# Mutations in an antibody Fv directed at a death-on-curing family toxin

The target was a death-on-curing family toxin from a type II toxin-antitoxin system of Bacteroidota.

Target sequence: MITLDEVLQLHEKSIRDYEGSLGVRDMNLPESAVVRPLQSFGGTEFYPTPFDKAAAIIESIVRNHPFIDGNKRTGFLAGFALLYRVGLLIAADQEMAYNFVIDIASSNISFEDIGLWPQQNTQPISL

Starting Fv, with VH and VL each numbered sequentially: VH: QVQLVQSGAEVKKPGASVKVSCKAFGYTFTDYFIHWVRQAPGQGLEWVGWIFPIFGFTNYAQKFQGRVTMTRDTSISTAYMELSRLRSDDTAVYYCARDKDEFTNIGVFDYWGQGTMVTVSS VL: DIQMTQSPSSVSASVGDRVTIACRASQSISNDLNWYQQRPGKAPQLLIYAASTLQSGVPSRFSGSGSGTDFTLTINSLQPEDFATYYCQQSKKYPYTFGGGTKLEIK

Predicted structure:
């Protein structure tokens, strides 16, 4: 689980340490991104696995652009933090991670495949 | 230009704690994992764990779980490793090392600190 | 834990020689095998990662090969600065583990 405050802090850090403009386009967008993984209908979660939850928050931030800048980096790091908190660590190198995020941003990957990527690219922490 | 600079040698008694520092230069400290690796005199290398400075998330080798704490201060680009309830077989050089990849942990250590000798003796 | 076994534990060689160091993992680690050089009194330095990829700035006389469980570091035409201890390390599974080292000494 990742909170709105945590996503906003990731955004601030993403801009402070790299070029880009600080700011939120519409506060409803980052709020929607953090609640999406928890959505359900009739008691059934839309995103039941941690991989589906990570896909939901990564896609929402990377594709819907809640921030003026830094959406790709913020989206990836939000997914990273969500997976870590359930004991899963992204194990891909930075080139693979970059290509994954670019595919999301350019709509060259389905939501189903966004969920498959962390299934194939995480390992348990502390084994 | 990447450089990791560690604190000086320590001499401790059994049961004490030690805190070793590792200051980073020449890169964005928050964005790379920092690993800690130790080497007992005349022995090989042993991985202790890592910290990811942007979040402060950690992962420790099971052998050290409960005795090691890794922290960081992002305002001074410094990572710390504290080892408690020291015993004589904790005597080693302790290294910090950077993971090669930004934001991901691939377990490849491209830059190392100079090492900190910790001696635990009665 | 994945056990990493290096052989030989030491080797004596002359400048100009070719040396081969073996590293064996107790289970498959794909190509997640790294090599480090440690000179006396110094920190280790990365030579090779992903079994065969040379780190930037490392001389081309170093090469790595292998996959799965059996890996090899080769040093062609030894130079005086190559006399050091060499470690393999797996990065497939936690805890990350190192081989016991191979000390390369001048003959």
């Amino acid at each position: 689980m990742i909170t709105l405050d945590e996503v906003l802090q990731l955004h601030e850090k993403s801009i402070r340490d790299y070029e880009g403009s600080l700011g939120v386009r519409d506060m409803n967008l980052p709020e929607s991104a953090v609640v999406r993984p928890l959505q359900s209908f009739g008691g059934t979660e839309f995103y039941p696995t941690p991989f589906d939850k990570a896909a939901a928050i990564i896609e929402s931030i990377v594709r819907n652009h809640p921030f003026i800048d830094g959406n790709k980096r913020t989206g990836f790091l939000a997914g990273f933090a969500l997976l870590y908190r359930v004991g899963l660590l992204i194990a891909a190198d930075q080139e693979m991670a970059y290509n994954f995020v670019i595919d999301i941003a350019s709509s060259n990957i389905s939501f189903e495949d966004i969920g498959l990527w962390p299934q194939q690219n995480t390992q348990p922490i502390s084994l | 230009q990447v450089q990791l600079v560690q604190s000086g040698a320590e001499v401790k008694k059994p049961g004490a704690s030690v805190k070793v520092s590792c200051k980073a230069f020449g890169y964005t400290f928050t964005d790379y994992f920092i690993h800690w690796v130790r080497q007992a005199p005349g022995q090989g290398l042993e991985w202790v764990g890592w910290i990811f400075p942007i979040f402060g998330f950690t992962n420790y080798a099971q052998k050290f779980q409960g005795r090691v704490t890794m922290t960081r201060d992002t305002s001074i680009s410094t990572a710390y490793m504290e080892l408690s309830r020291l015993r004589s077989d904790d005597t080693a050089v302790y290294y910090c090392a950077r993971d090669k990849d930004e934001f991901t942990n691939i377990g490849v250590f491209d830059y190392w600190g100079q090492g900190t000798m910790v001696t635990v003796s009665s | 834990d994945i056990q990493m076994t290096q052989s030989p534990s030491s080797v004596s060689a002359s400048v100009g020689d070719r040396v081969t160091i073996a590293c064996r993992a107790s289970q498959s680690i794909s190509n997640d095998l790294n090599w480090y050089q440690q000179r006396p009194g110094k920190a280790p330095q990365l030579l090779i990662y992903a079994a065969s990829t040379l780190q930037s700035g490392v001389p081309s006389r170093f090469s790595g090969s292998g996959s799965g469980t059996d890996f090899t570091l080769t040093i062609n035409s030894l130079q005086p600065e190559d006399f050091a201890t060499y470690y393999c390390q797996q990065s497939k599974k936690y805890p990350y583990t190192f081989g016991g080292g191979t000390k390369l000494e001048i003959k």

All structures and effects on binding were computational predictions, not measurements.

1. With VH F57V/I106N, predicted binding came out far weaker than for the starting design. VH F57 had lain against target F80, A81 and Y84, and VH I106 against target D93, but the variant could not be placed reliably. Reduced nonpolar surface was a plausible cause, although neither mutation could be blamed individually.

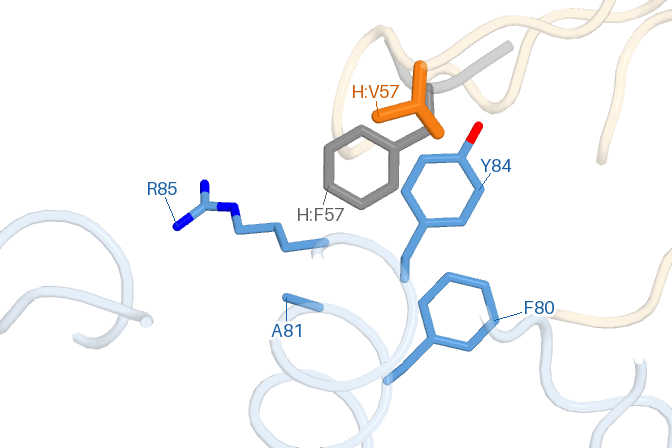
VH F57V beside target F80, A81 and Y84, with the old side chain in gray, the new one in orange and target residues in blue. Throughout, dashed lines are the polar contacts of just the one model drawn; the text follows the consensus of the predictions, so the two can differ.

2. VH F55L weakened the modelled interaction. The original ring had fitted against target L10, L77, F80 and A81, a nonpolar patch on the helices. Leucine gave no dependable binding geometry, suggesting that hydrophobicity alone was insufficient and that shape also mattered.

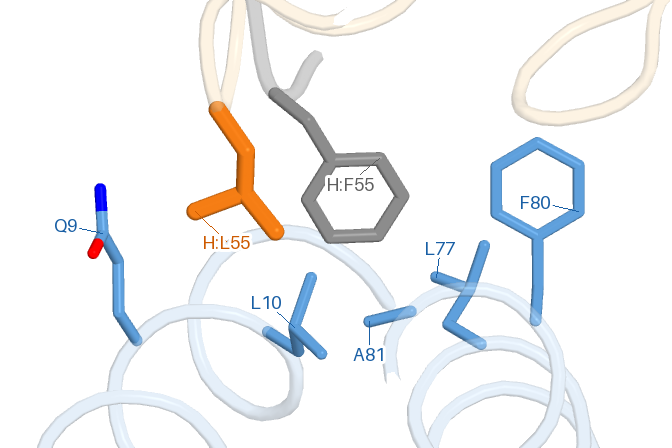
VH F55L with target L10, L77, F80 and A81.

3. VH D31N/F55Y rendered the Fv far less adherent in the prediction. VH D31 had formed a hydrogen bond with target Y18 and a salt bridge with target R73, while lying near the like-charged target D17. Asparagine removed its charge, and tyrosine added a hydroxyl to the ring facing the nonpolar patch. The complex was too uncertain to separate these effects.

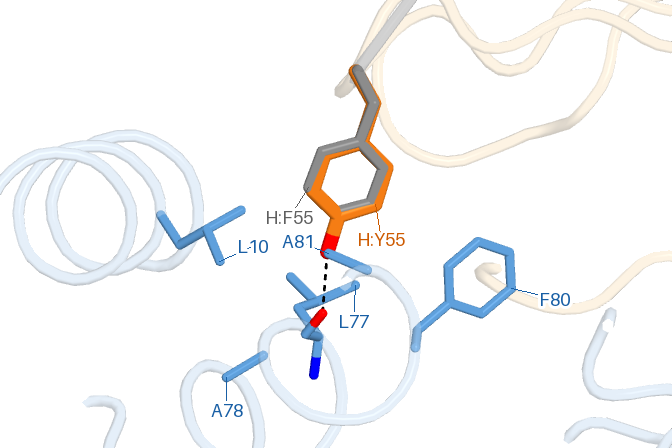
VH F55Y with target L10, L77, F80 and A81.

4. With VH D101Y introduced, computed affinity fell sharply. The aspartate had rested on target Q94 and hydrogen-bonded to its backbone, despite the nearby negative charge of target D93. Tyrosine removed that possible repulsion but may have been too bulky; no trustworthy structure emerged to confirm this.

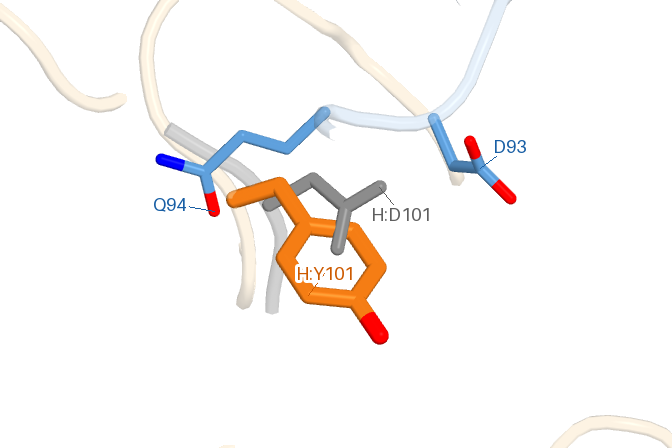
VH D101Y near target D93 and Q94.

5. VH F57H/VL Y94L yielded an Fv expected to grip far less firmly than the working design, still the starting sequence. Histidine made the ring facing target F80, A81 and Y84 smaller and more polar, while leucine replaced the aromatic partner of target L89 and Q123. Either could have impaired packing, but the new contacts could not be assigned.

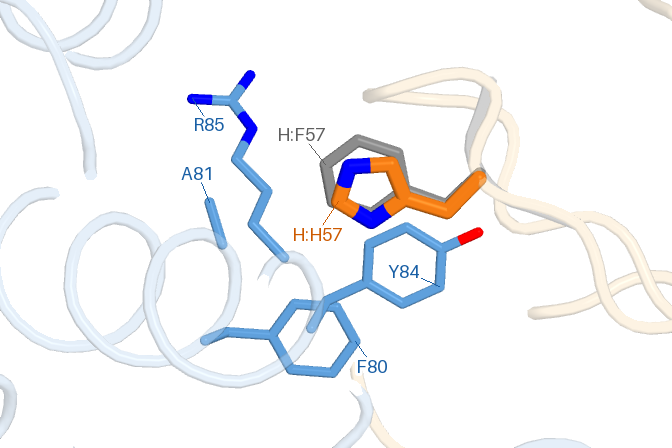
VH F57H laid onto the earlier design's pose, near target F80, A81 and Y84.

6. With VH N105L, predicted binding came out about equal to that of the working design. The asparagine had only grazed target L89 and I90. Leucine settled against target L89, but VL Y94 lost contact with target Q123, so gain and loss may have cancelled. The mutation was not retained.

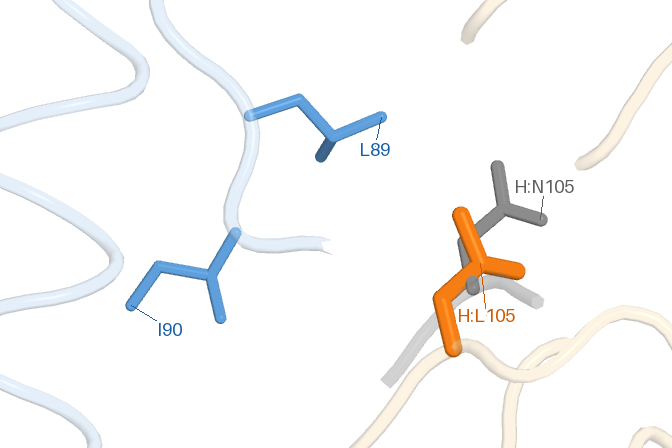
VH N105L beside target L89 and I90.

7. VH F55Y alone greatly weakened the modelled interaction. No convincing complex was obtained, although the only addition was a hydroxyl. The side chains of target L10, L77, F80 and A81 offered it no hydrogen-bond partner, so burying it was probably costly. This mutation could by itself have accounted for the loss in variant 3.

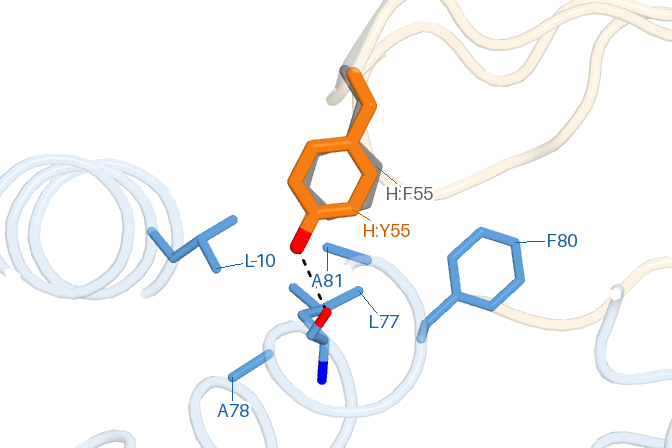
VH F55Y among target L10, L77, A78, F80 and A81.

8. VH F57L/D101Y was predicted to make the Fv far less adherent. It removed the aromatic ring next to target F80, A81 and Y84 and the aspartate bonded to target Q94, leaving the binding mode unresolved. Because VH D101Y had been very damaging alone, little could be inferred about the leucine.

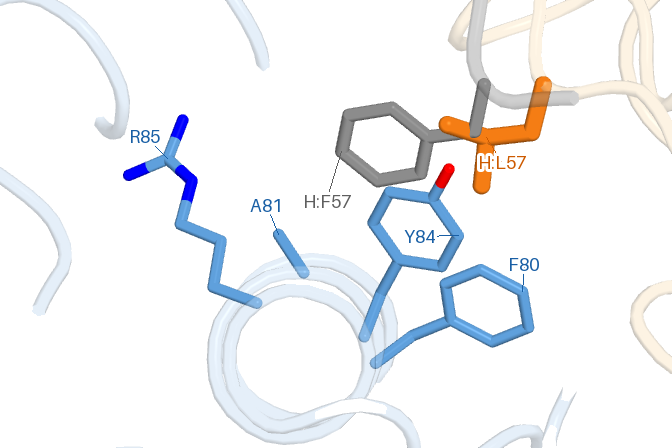
VH F57L with target F80, A81 and Y84.

9. With VH W50Y introduced, computed affinity dropped steeply. The tryptophan had pressed against target L89, and its replacement left the Fv without a well-defined position. The smaller ring of tyrosine may have failed to fill the space occupied by the indole.

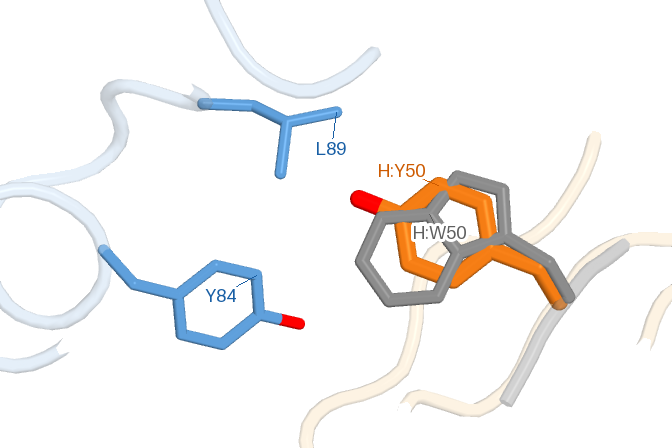
VH W50Y near target Y84 and L89.

10. VH F55M/E102V yielded an Fv expected to grip far more firmly, and it became the working design. Methionine, nonpolar and flexible, kept contact with target L10 and A81 but not L77 or F80. Valine gave up the glutamate's hydrogen bond to target Y18 while preserving the backbone bond to target Q94. Elsewhere, VH I54 gained a backbone hydrogen bond to target K13, and VH R72 approached that like-charged lysine. VH D31 lost both its proximity to target D17 and its salt bridge with target R73. An easier fit for methionine, or one less charge to desolvate, might have helped, but the contacts did not clearly explain so large a gain, and neither mutation was tested alone.

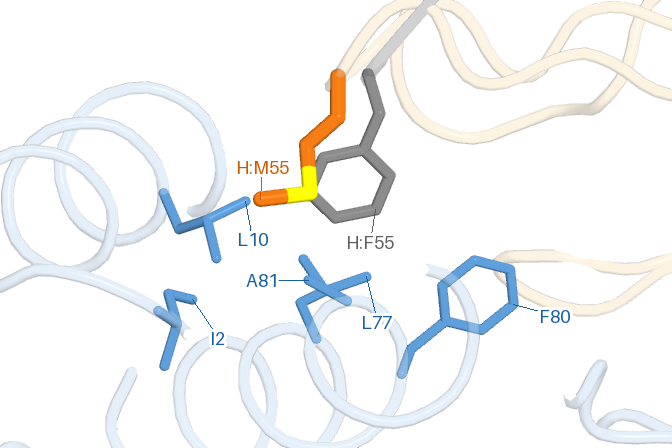
VH F55M with target L10, L77, F80 and A81.

11. With VH D31F/D101M, predicted binding came out far weaker than for the new working design. The aspartates had hydrogen-bonded to target Y18 and the backbone of target Q94, respectively. Nonpolar side chains could not be expected to replace those bonds, a possible reason why no reliable complex was found.

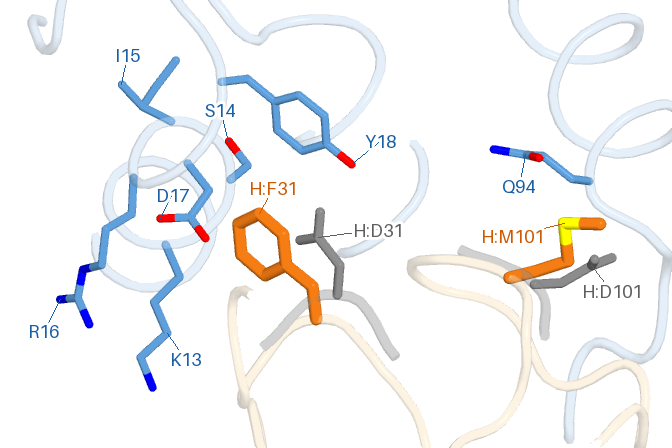
VH D31F/D101M with target D17, Y18 and Q94.

12. VH D101I/T104L severely weakened the modelled interaction. Both original residues had hydrogen-bonded to the backbone of target Q94, and VH T104 had also touched target A92 and D93. The variant's placement was uncertain, but this stretch of target backbone probably needed polar partners.

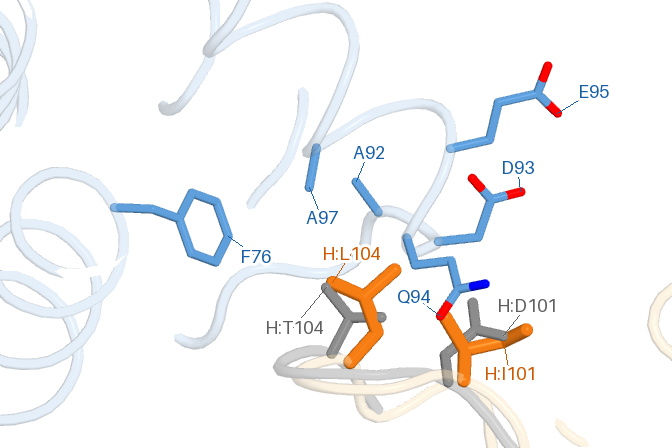
VH D101I/T104L laid onto the earlier design's pose, near target A92, D93 and Q94.

13. VH F52M/T104L rendered the Fv far less adherent in the prediction. VH M52 kept the former ring's contact with target F80 but lost L77. VH L104 met target F76 and A97 instead of A92 and D93, without threonine's bond to the target Q94 backbone. The Fv shifted, and VH I54 lost its hydrogen bond to target K13. The new nonpolar contacts apparently failed to compensate, though each mutation's share remained unknown.

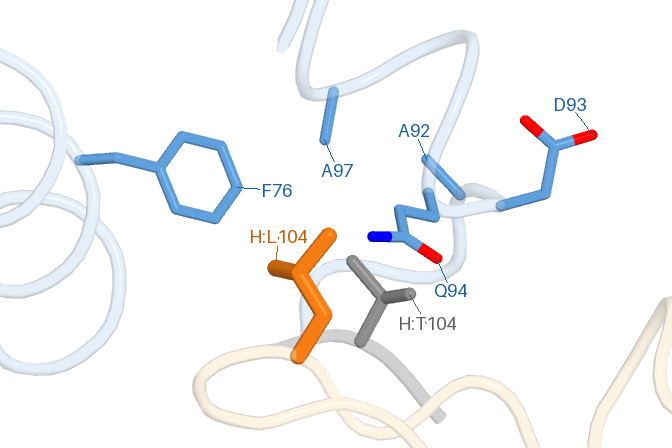
VH T104L among target F76, A92, D93, Q94 and A97.

14. With VH D101S introduced, computed affinity fell. Serine preserved the hydrogen bond to the target Q94 backbone and removed the like charge near target D93. However, it no longer lay against target Q94, which VH V102 now touched. The aspartate's fit seemed to outweigh any repulsion.

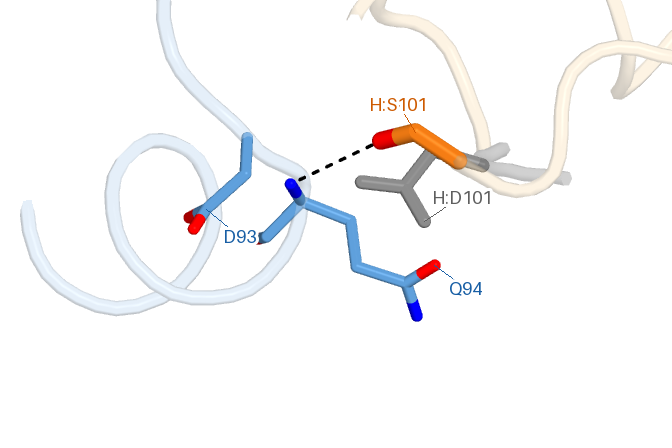
VH D101S beside target D93 and Q94.

15. VL Y94F yielded an Fv expected to grip more firmly than the working design, and it was retained. Phenylalanine maintained the contacts with target L89, Q123 and I125, while VH F33 newly reached target L89 and VH W50 reached target Y84. Removing the hydroxyl may have allowed closer packing on this largely nonpolar surface.

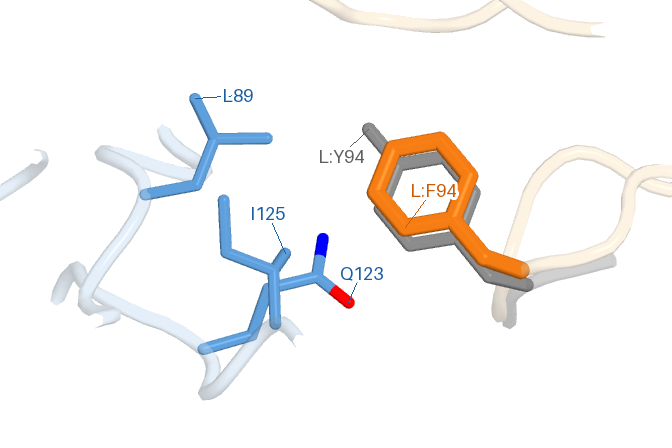
VL Y94F with target L89, Q123 and I125.

The best design carried VH F55M/E102V and VL Y94F. It had a confidently modelled interface and was predicted to bind far better than the starting Fv.

Final sequence: VH: QVQLVQSGAEVKKPGASVKVSCKAFGYTFTDYFIHWVRQAPGQGLEWVGWIFPIMGFTNYAQKFQGRVTMTRDTSISTAYMELSRLRSDDTAVYYCARDKDVFTNIGVFDYWGQGTMVTVSS VL: DIQMTQSPSSVSASVGDRVTIACRASQSISNDLNWYQQRPGKAPQLLIYAASTLQSGVPSRFSGSGSGTDFTLTINSLQPEDFATYYCQQSKKFPYTFGGGTKLEIK

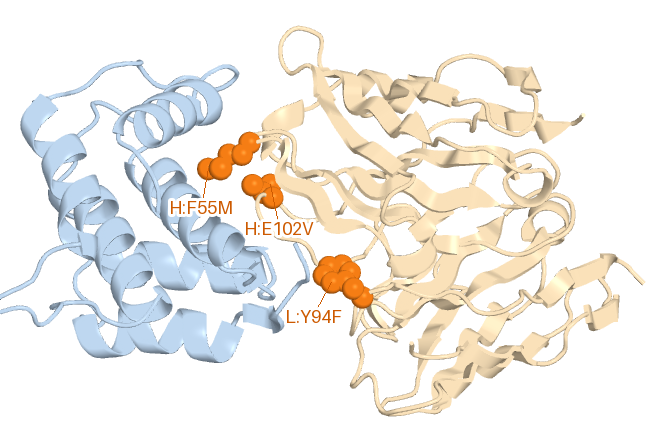
The final complex, with the target in pale blue, the Fv in pale orange and the mutated side chains as orange spheres.

Overall, the predictions favored a nonpolar binding face bordered by hydrogen bonds. Aromatic VH F33, W50, F52, F57 and F103, with VL F94, covered the target surface around F76, L77, F80, Y84 and L89. Single mutations supported tryptophan over tyrosine at VH 50 and phenylalanine over tyrosine at VL 94; VH F33 and F103 were never varied. Methionine at VH 55, facing target L10 and A81, was favored together with valine at VH 102.

Along target A92 to Q94, the predictions favored keeping small polar side chains: aspartate at VH 101 and, on the evidence of paired mutations only, threonine at VH 104. Support for VH D31 beside target Y18, and for VH F57, was similarly indirect. The mutations most clearly disfavored were leucine or tyrosine at VH 55, tyrosine at VH 50, and tyrosine or serine at VH 101, where removing an apparent charge conflict did not improve predicted binding.